The binder, an antibody Fv, covered a mostly helical face of a bacterial phage tail assembly protein, where nonpolar side chains lay among glutamates and serines, with a strand and the chain's C-terminus alongside. All structures and binding outcomes described here were computed, not measured.

Target sequence: MEPIVITLKHPIEIGDEKVEKLTIKRRATAKDLRCMDQEKGEIAKSAALLARLAEVPVSWVDQMDAADFTVAAEVVGSFLS

Starting design: VH: EVKLLESGPGLVQPSQTLSLTCTVSGFWLFLSSVSWVRQPPGKGLEWIAAIQAVGKKRYNSALKSRLSINRDTSKSQVFLKMNSLQTEDTAIYFCTRLNRLRNIPYWGPGTMVTVSS VL: DIQMTQSPPSLSASLGDKVTITCQASQDVGKQLAWYQQKPGKAPRQLIRYGSSLNLGTPSRFSGSGSGRDFSFSISNVASEDIASYYCLQLLSLFTFGAGTKLEIK

A model of the two together, with the target as the first chain:
């Protein structure tokens, strides 16, 4: 599967660095989906799955602009259908 | 398999409120953007509203004052309401999963709405 | 909202012809443009995404080009199954369809 690069309109700042993109390199497995079982609420489930597939801490996802998060969540959704 | 299916009243009178339902399957509604697009008989396509992942709502500016889009992700349903119907609102109404990055878009078959006395 | 100006409104072609449809956006949309085919009585079908990328199942006789504000869509070797209306769609900000082009075969 080719990686999908999500360019953030509003980069997030981690320490002194800017994160300008997230990359999803693989499809979700059933094990990946179970990360959502621990979360209450659809936004929390979306954030957990995005963080897992992008291989970043959920705290990075928590800092994302809502518009960027919406785009990224829809990319994740595309791998589940 | 991804499916979308519209349902609605068929015939409505002017000044009434249109209520449409899109029932979806084969994808996760809370991770998707679903749009309504209409097409008057013999005319072109017009995008009218969307509800995106996380529940953000978007409307065609010309119609915004008359529109309300909502969803119930537990029932896999998206709803459109349009107030103050006029005969010019006669159209086939489609629901569709449109995506800016990756998804191949999927369309429902459409439902005809006729606004007439 | 971004307006899309699509030309021509209709085309009449012979089998085997090459036809070209254009769309112009009111502002720069980069490559955020798709092309749709709609046969009578059917839902639209996306043929091309990102200005030029053919979707899976789109015959190679279909092509798209352009970026920014000016986009073209072409059908080489027009066949009878290509009788349809064609629409561009900008995807940058909200969504806006072009007015459409009706293709008829002589």
């Amino acid at each position: 599967m080719e990686p999908i690069v999500i360019t953030l309109k509003h980069p997030i700042e981690i320490g002194d660095e800017k994160v300008e993109k997230l990359t999803i390199k693989r499809r979700a497995t059933a094990k990946d989906l179970r990360c959502m079982d621990q979360e209450k609420g659809e936004i929390a489930k979306s954030a957990a799955l995005l963080a897992r597939l992008a291989e970043v801490p959920v705290s990075w996802v928590d800092q994302m602009d809502a518009a960027d998060f919406t785009v990224a969540a829809e990319v994740v959704g595309s791998f589940l259908s | 398999e991804v499916k979308l299916l519209e349902s609605g009243p068929g015939l409505v009178q002017p000044s009434q409120t249109l209520s449409l339902t899109c029932t979806v399957s084969g994808f996760w509604l809370f991770l998707s953007s679903v749009s309504w697009v209409r097409q008057p008989p013999g005319k072109g396509l017009e995008w009218i509203a969307a509800i995106q992942a996380v529940g953000k709502k978007r409307y065609n500016s010309a119609l915004k004052s008359r529109l309300s889009i909502n969803r119930d992700t537990s029932k896999s349903q998206v709803f459109l309401k349009m107030n103050s119907l006029q005969t010019e609102d006669t159209a086939i109404y489609f629901c569709t999963r449109l995506n800016r990055l990756r998804n191949i878009p999927y369309w429902g078959p459409g439902t005809m709405v006729t606004v007439s006395s | 909202d971004i307006q899309m100006t699509q030309s021509p409104p209709s085309l009449s072609a012979s089998l085997g012809d090459k036809v070209t449809i254009t769309c112009q956006a009111s502002q720069d949309v980069g490559k955020q443009l798709a092309w749709y085919q709609q046969k009578p009585g059917k839902a639209p079908r996306q043929l091309i995404r990102y200005g030029s990328s053919l979707n899976l199942g789109t015959p190679s006789r279909f092509s798209g080009s352009g970026s920014g504000r000016d986009f073209s869509f072409s059908i080489s070797n027009v066949a009878s199954e290509d009788i349809a209306s064609y629409y561009c769609l900008q995807l940058l900000s909200l969504f806006t369809f072009g007015a459409g082009t009706k293709l008829e075969i002589k």

Residues were numbered sequentially along each chain, without an antibody numbering scheme. Binder residues are labelled heavy or light. Each variant was compared with the parent, the best design up to that point.

## Variant 1

Heavy V54L + R102E was predicted to be severely damaging. Heavy V54 in CDR-H2 had rested on target F69 and T70, and heavy R102 in CDR-H3 on target I4 and S78. The variant could not be placed reliably on the target, so the effects of the larger side chain and the charge reversal could not be separated.

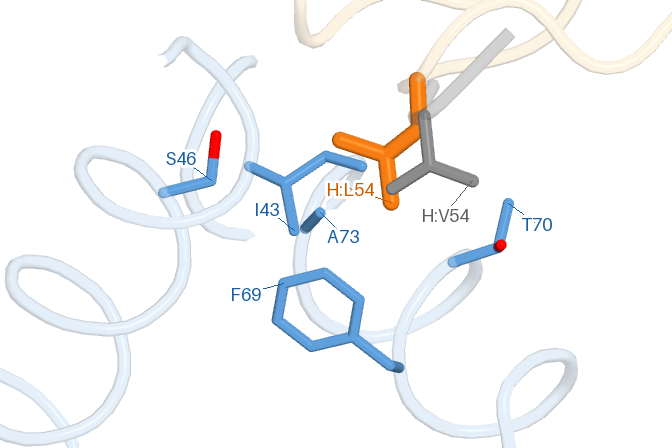
Heavy V54L near target F69 and T70, with the old side chain gray, the new one orange and target residues blue, as in all close-ups. Throughout, dashed lines are the polar contacts of just the one model drawn; the discussion ignores those that don't recur across predictions.

## Variant 2

For heavy F27L + F30V + A53I, the prediction was also very damaging. In CDR-H1, heavy F27 had only grazed target S81, while heavy F30 lay against target E42. Heavy A53 had touched target E74 and hydrogen-bonded to it through the backbone. No dependable binding mode remained, possibly because of a lost ring or crowding at heavy 53.

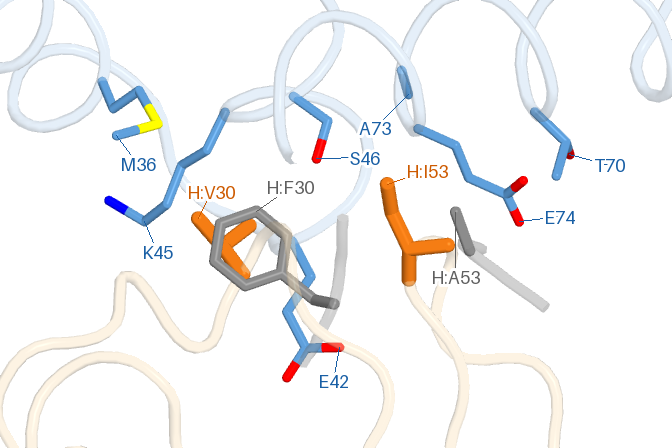
Heavy F30V + A53I with target M36, E42, T70 and E74.

## Variant 3

Heavy Q52D was predicted to be advantageous and became the parent. The aspartate in CDR-H2 kept the glutamine's contact with target T70 but brought a negative charge near target E74, which would normally be unfavorable. Elsewhere, heavy W28 reached target L33 and heavy F30 reached target M36. The shorter side chain may have let CDR-H1 settle more closely, though the local contacts did not explain the gain.

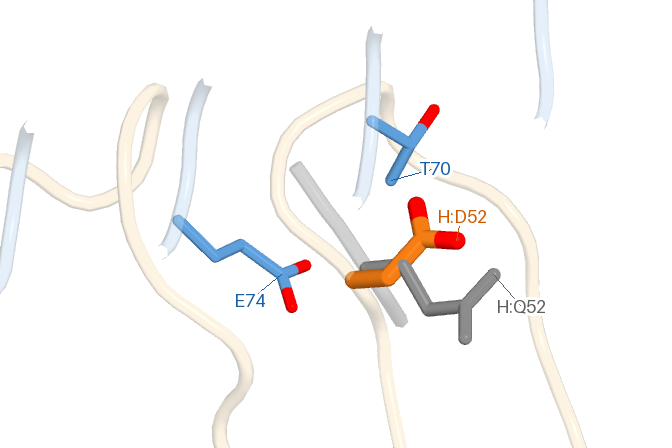
Heavy Q52D beside target T70 and E74.

## Variant 4

Heavy F30L alone was predicted to be severely damaging. The phenylalanine had spanned target M36, E42 and K45, and with leucine no credible complex emerged. Hydrophobicity was apparently not enough: a broad, flat ring may be needed to cover the methionine and the aliphatic stems of the charged residues.

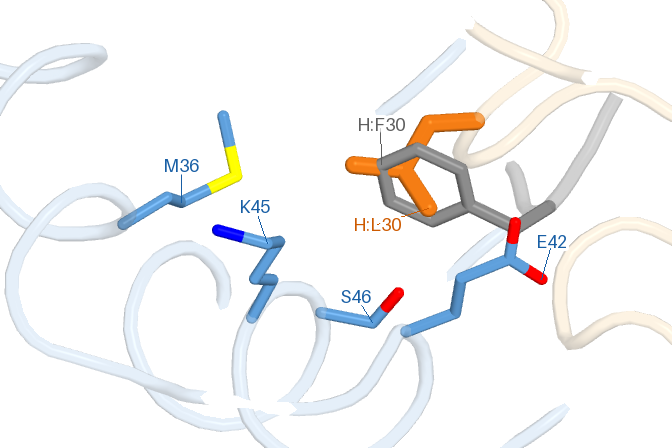
Heavy F30L among target M36, E42, K45 and S46.

## Variant 5

The pair heavy S32Y + V54H was predicted to be highly damaging. Heavy S32 in CDR-H1 had just brushed target E74, and heavy V54 had met target F69 and T70. The variant's placement was uncertain. Tyrosine may have lacked room, or the more polar histidine may have suited the patch at target F69 poorly.

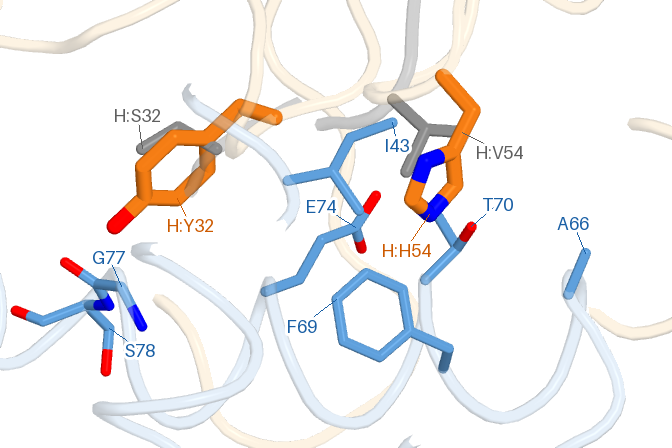
Heavy V54H + S32Y with target F69, T70, E74 and G77.

## Variant 6

Heavy D52N + K57P + N103L was predicted to be tolerated, with essentially no change, so the parent stayed. Heavy N52 kept the contact with target T70 and removed the like-charge pairing with target E74. Heavy 57 made no lasting contact as either residue. In CDR-H3, heavy L103 added target I4 and V75 to the asparagine's contact with target S78, but heavy L101 lost target V75. The new packing may have been partly an exchange between neighbors.

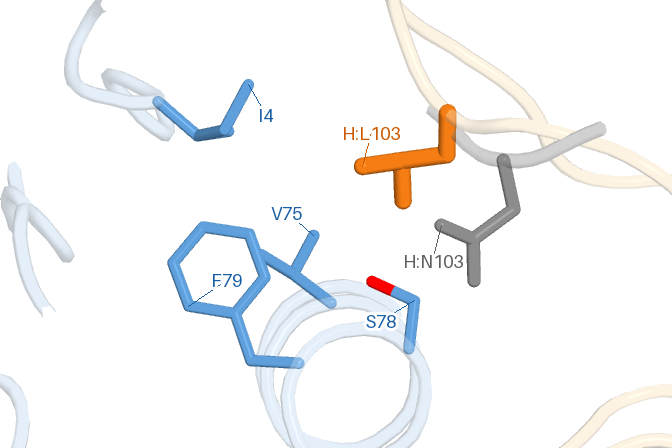
Heavy N103L near target I4, V75, S78 and F79.

## Variant 7

A strongly damaging effect was predicted for heavy W28L + L31W + L101S. Heavy W28 had covered target L33, M36 and L80; heavy L31 had fitted against target S46, A73 and G77; and heavy L101 had met target V71 and V75. With all three hydrophobic contacts altered in size or polarity, no reliable complex was found, and no single edit could be blamed.

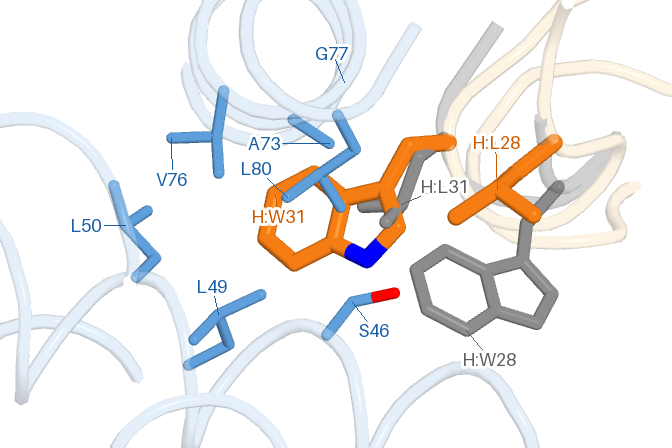
Heavy L31W + W28L with target S46, L49, A73, G77 and L80.

## Variant 8

Heavy S33L + light Q32R was predicted to be advantageous, and both edits were carried forward. Heavy S33 in CDR-H1 had hardly reached target E74, whereas leucine lay against it. Heavy R100 also gained a salt bridge to that glutamate, and heavy L101 reached target I6. Light 32 in CDR-L1 had no persistent contact before or after. The contacts pointed toward the heavy edit, but it was not tested alone.

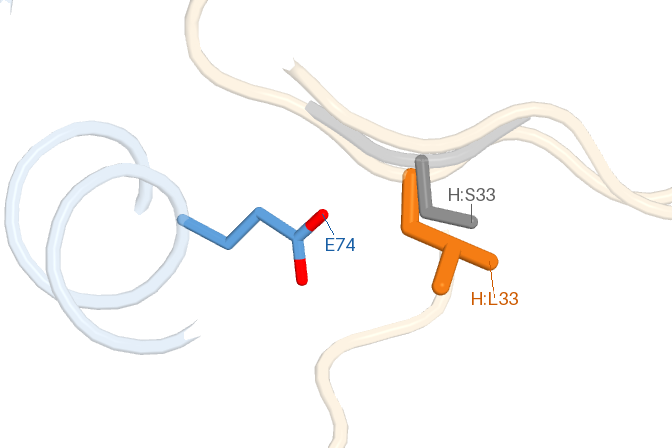
Heavy S33L next to target E74.

## Variant 9

Heavy L31E + L101I was predicted to be very damaging. The leucines had occupied separate patches: heavy 31 at target S46, A73 and G77, and heavy 101 at target I4, I6, V71 and V75. The variant had no trustworthy pose. Burying a carboxylate among small, uncharged residues was a plausible cost, although isoleucine's different branching could also have contributed.

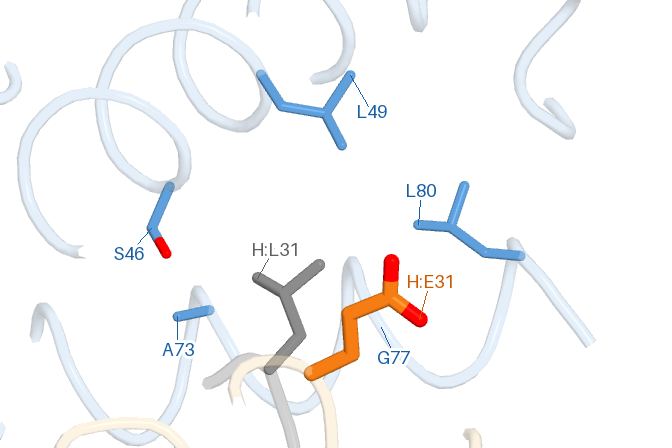
Heavy L31E, laid onto the parent's pose, with target S46, L49, A73, G77 and L80.

## Variant 10

The combination heavy W28F + V54L + N103L was predicted to be advantageous and became the parent. Heavy F28 kept target M36 but gave up the tryptophan's contacts with target L33 and L80. Heavy L54 met target F69 and T70, as valine had, and heavy 103 had no stable contact before or after.

Nearby, heavy G26 gained a backbone hydrogen bond to target S81, heavy R97 bonded to the backbone of target G77, and heavy N99 settled against target S78. Heavy L33 lost its contact with target E74, heavy N99 its bond to that residue's backbone, and heavy L101 its contact with target I6. The benefit may have come from this reseating toward the target's C-terminus, with no one edit isolated. Leucine at heavy 54 was evidently acceptable here, which cast suspicion on heavy R102E in variant 1.

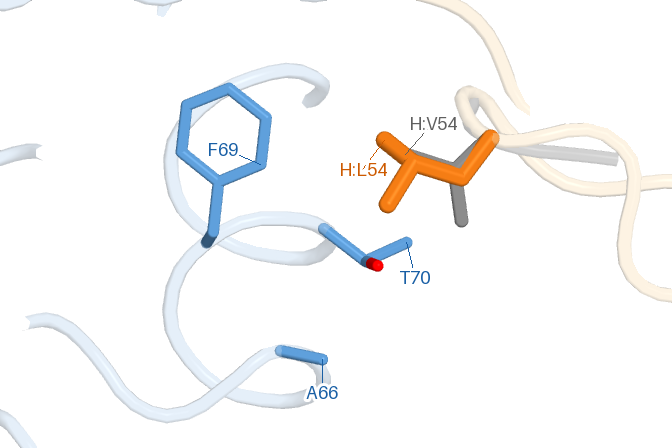
Heavy V54L with target A66, F69 and T70.

## Variant 11

Light S93D was predicted to be tolerated, making no appreciable difference, and was not kept. Neither serine nor aspartate at this CDR-L3 position engaged the target consistently, so the added charge probably had little to act on.

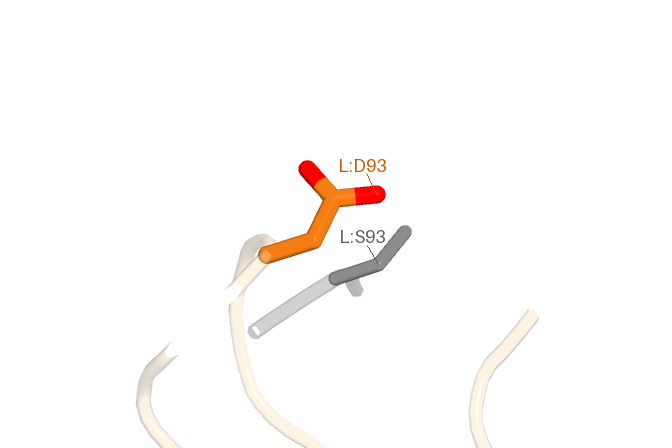
Light S93D, with no target residue close enough to draw.

## Variant 12

Heavy F30N + L98F came out as severely damaging in the prediction. Heavy N30 kept target E42 and hydrogen-bonded to target S46 through both side chain and backbone, but lost target M36 and K45. In CDR-H3, heavy F98 lost the leucine's faint contact with target S78. Heavy L101 gained target V71, while the heavy G26 bond to target S81, the heavy R97 bond to target G77 and the packing of heavy R100 against target E74 disappeared. The new hydrogen bonds apparently could not offset these losses.

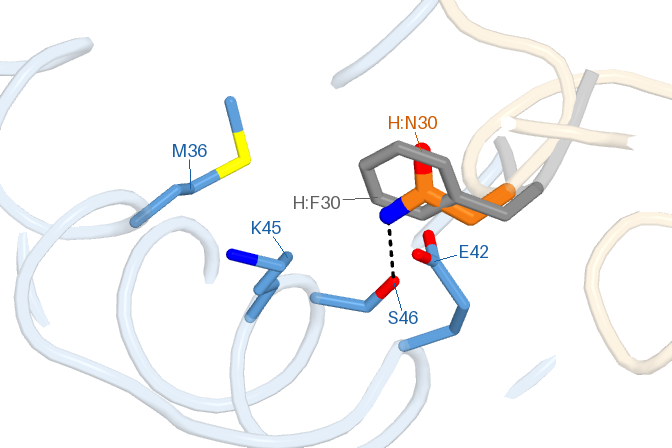
Heavy F30N with target M36, E42, K45 and S46.

## Variant 13

On its own, heavy A53R was predicted to be highly damaging. Alanine had sat against target E74 and bonded to it through the backbone; with arginine, no convincing complex formed. Despite its complementary charge, arginine was probably too large for a spot where the binder's backbone approached the helix so closely. Crowding would also fit heavy A53I in variant 2.

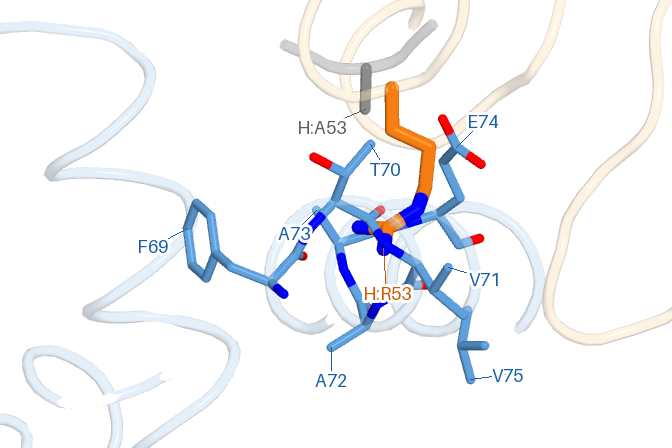
Heavy A53R, laid onto the parent's pose, near target T70, A73 and E74.

## Variant 14

Heavy S32N + L101V was predicted to be severely damaging. Heavy N32 only skimmed target E74, as serine had, along with target G77. Heavy L101 had reached target I4, V75, S78 and F79, but valine retained only target V75. Heavy R102 picked up target I4 and F79, yet the heavy G26 and R97 bonds to target S81 and G77 were lost, as was the packing of heavy N99 against target S78. Valine's shorter reach was the likelier cause, though it was not isolated.

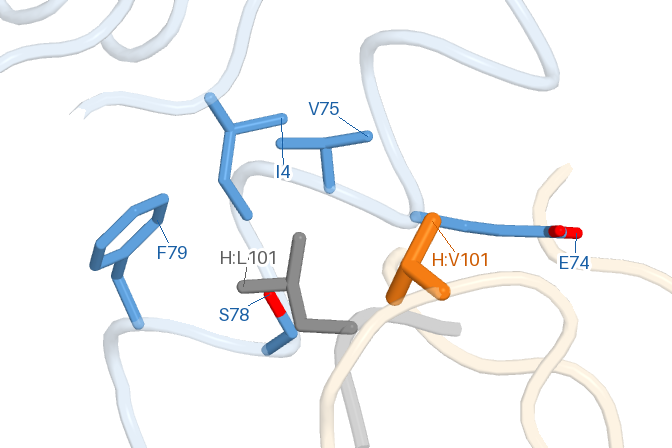
Heavy L101V with target I4, V75, S78 and F79.

## Variant 15

For heavy F30N + light S53T + light L92Y, the predicted effect was very damaging. The light positions, in CDR-L2 and CDR-L3, made no sustained target contact before or after. Heavy N30 again traded target M36 and K45 for hydrogen bonds to target S46, and heavy G26 lost its bond to target S81. Together with variants 4 and 12, this suggested that losing the ring was the main cost.

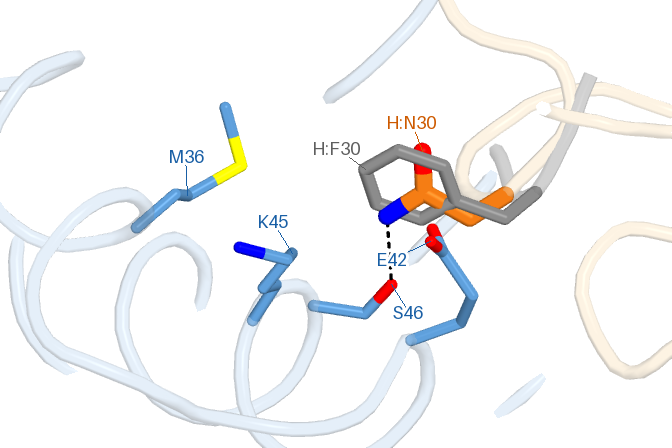
Heavy F30N beside target M36, E42, K45 and S46.

## The final design

The best design was variant 10, carrying heavy W28F + S33L + Q52D + V54L + N103L + light Q32R. It was predicted to be far better than the start, with a confidently modelled interface.

Final sequence: VH: EVKLLESGPGLVQPSQTLSLTCTVSGFFLFLSLVSWVRQPPGKGLEWIAAIDALGKKRYNSALKSRLSINRDTSKSQVFLKMNSLQTEDTAIYFCTRLNRLRLIPYWGPGTMVTVSS VL: DIQMTQSPPSLSASLGDKVTITCQASQDVGKRLAWYQQKPGKAPRQLIRYGSSLNLGTPSRFSGSGSGRDFSFSISNVASEDIASYYCLQLLSLFTFGAGTKLEIK

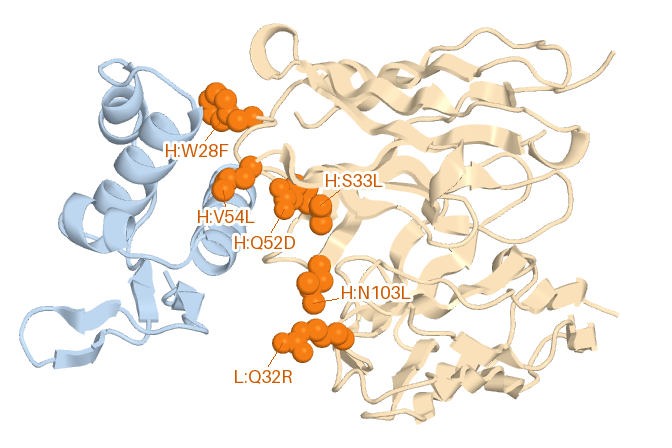
The whole final complex, with the target pale blue, the binder pale orange and side chains that differ from the start as orange spheres.

## What the target wanted

The predictions favored a heavy-chain interface built on closely fitted hydrophobic side chains: phenylalanine at heavy 30 over target M36, E42 and K45; leucine at heavy 31 against target S46, A73 and G77; and leucine at heavy 101 across target I4, V75, S78 and F79. Heavy 53 needed to stay small beside target E74. Favored designs also had an aromatic residue at heavy 28 by target M36, valine or leucine at heavy 54 by target F69, and a short polar residue at heavy 52 by target T70.

Polar contacts completed the modelled site. Heavy R100 formed a salt bridge with target E74, heavy T73 in the framework bonded to target E42, and heavy G26, R97 and N99 bonded around target G77, S78 and S81. The light chain offered no evident direct contact.

The predictions argued most clearly against leucine in place of the heavy 30 ring and against arginine at heavy 53, each tested alone. Combined edits also cautioned against smaller or polar residues at heavy 30, bulk or charge at heavy 31, replacing the leucine at heavy 101, and reversing the charge at heavy 102.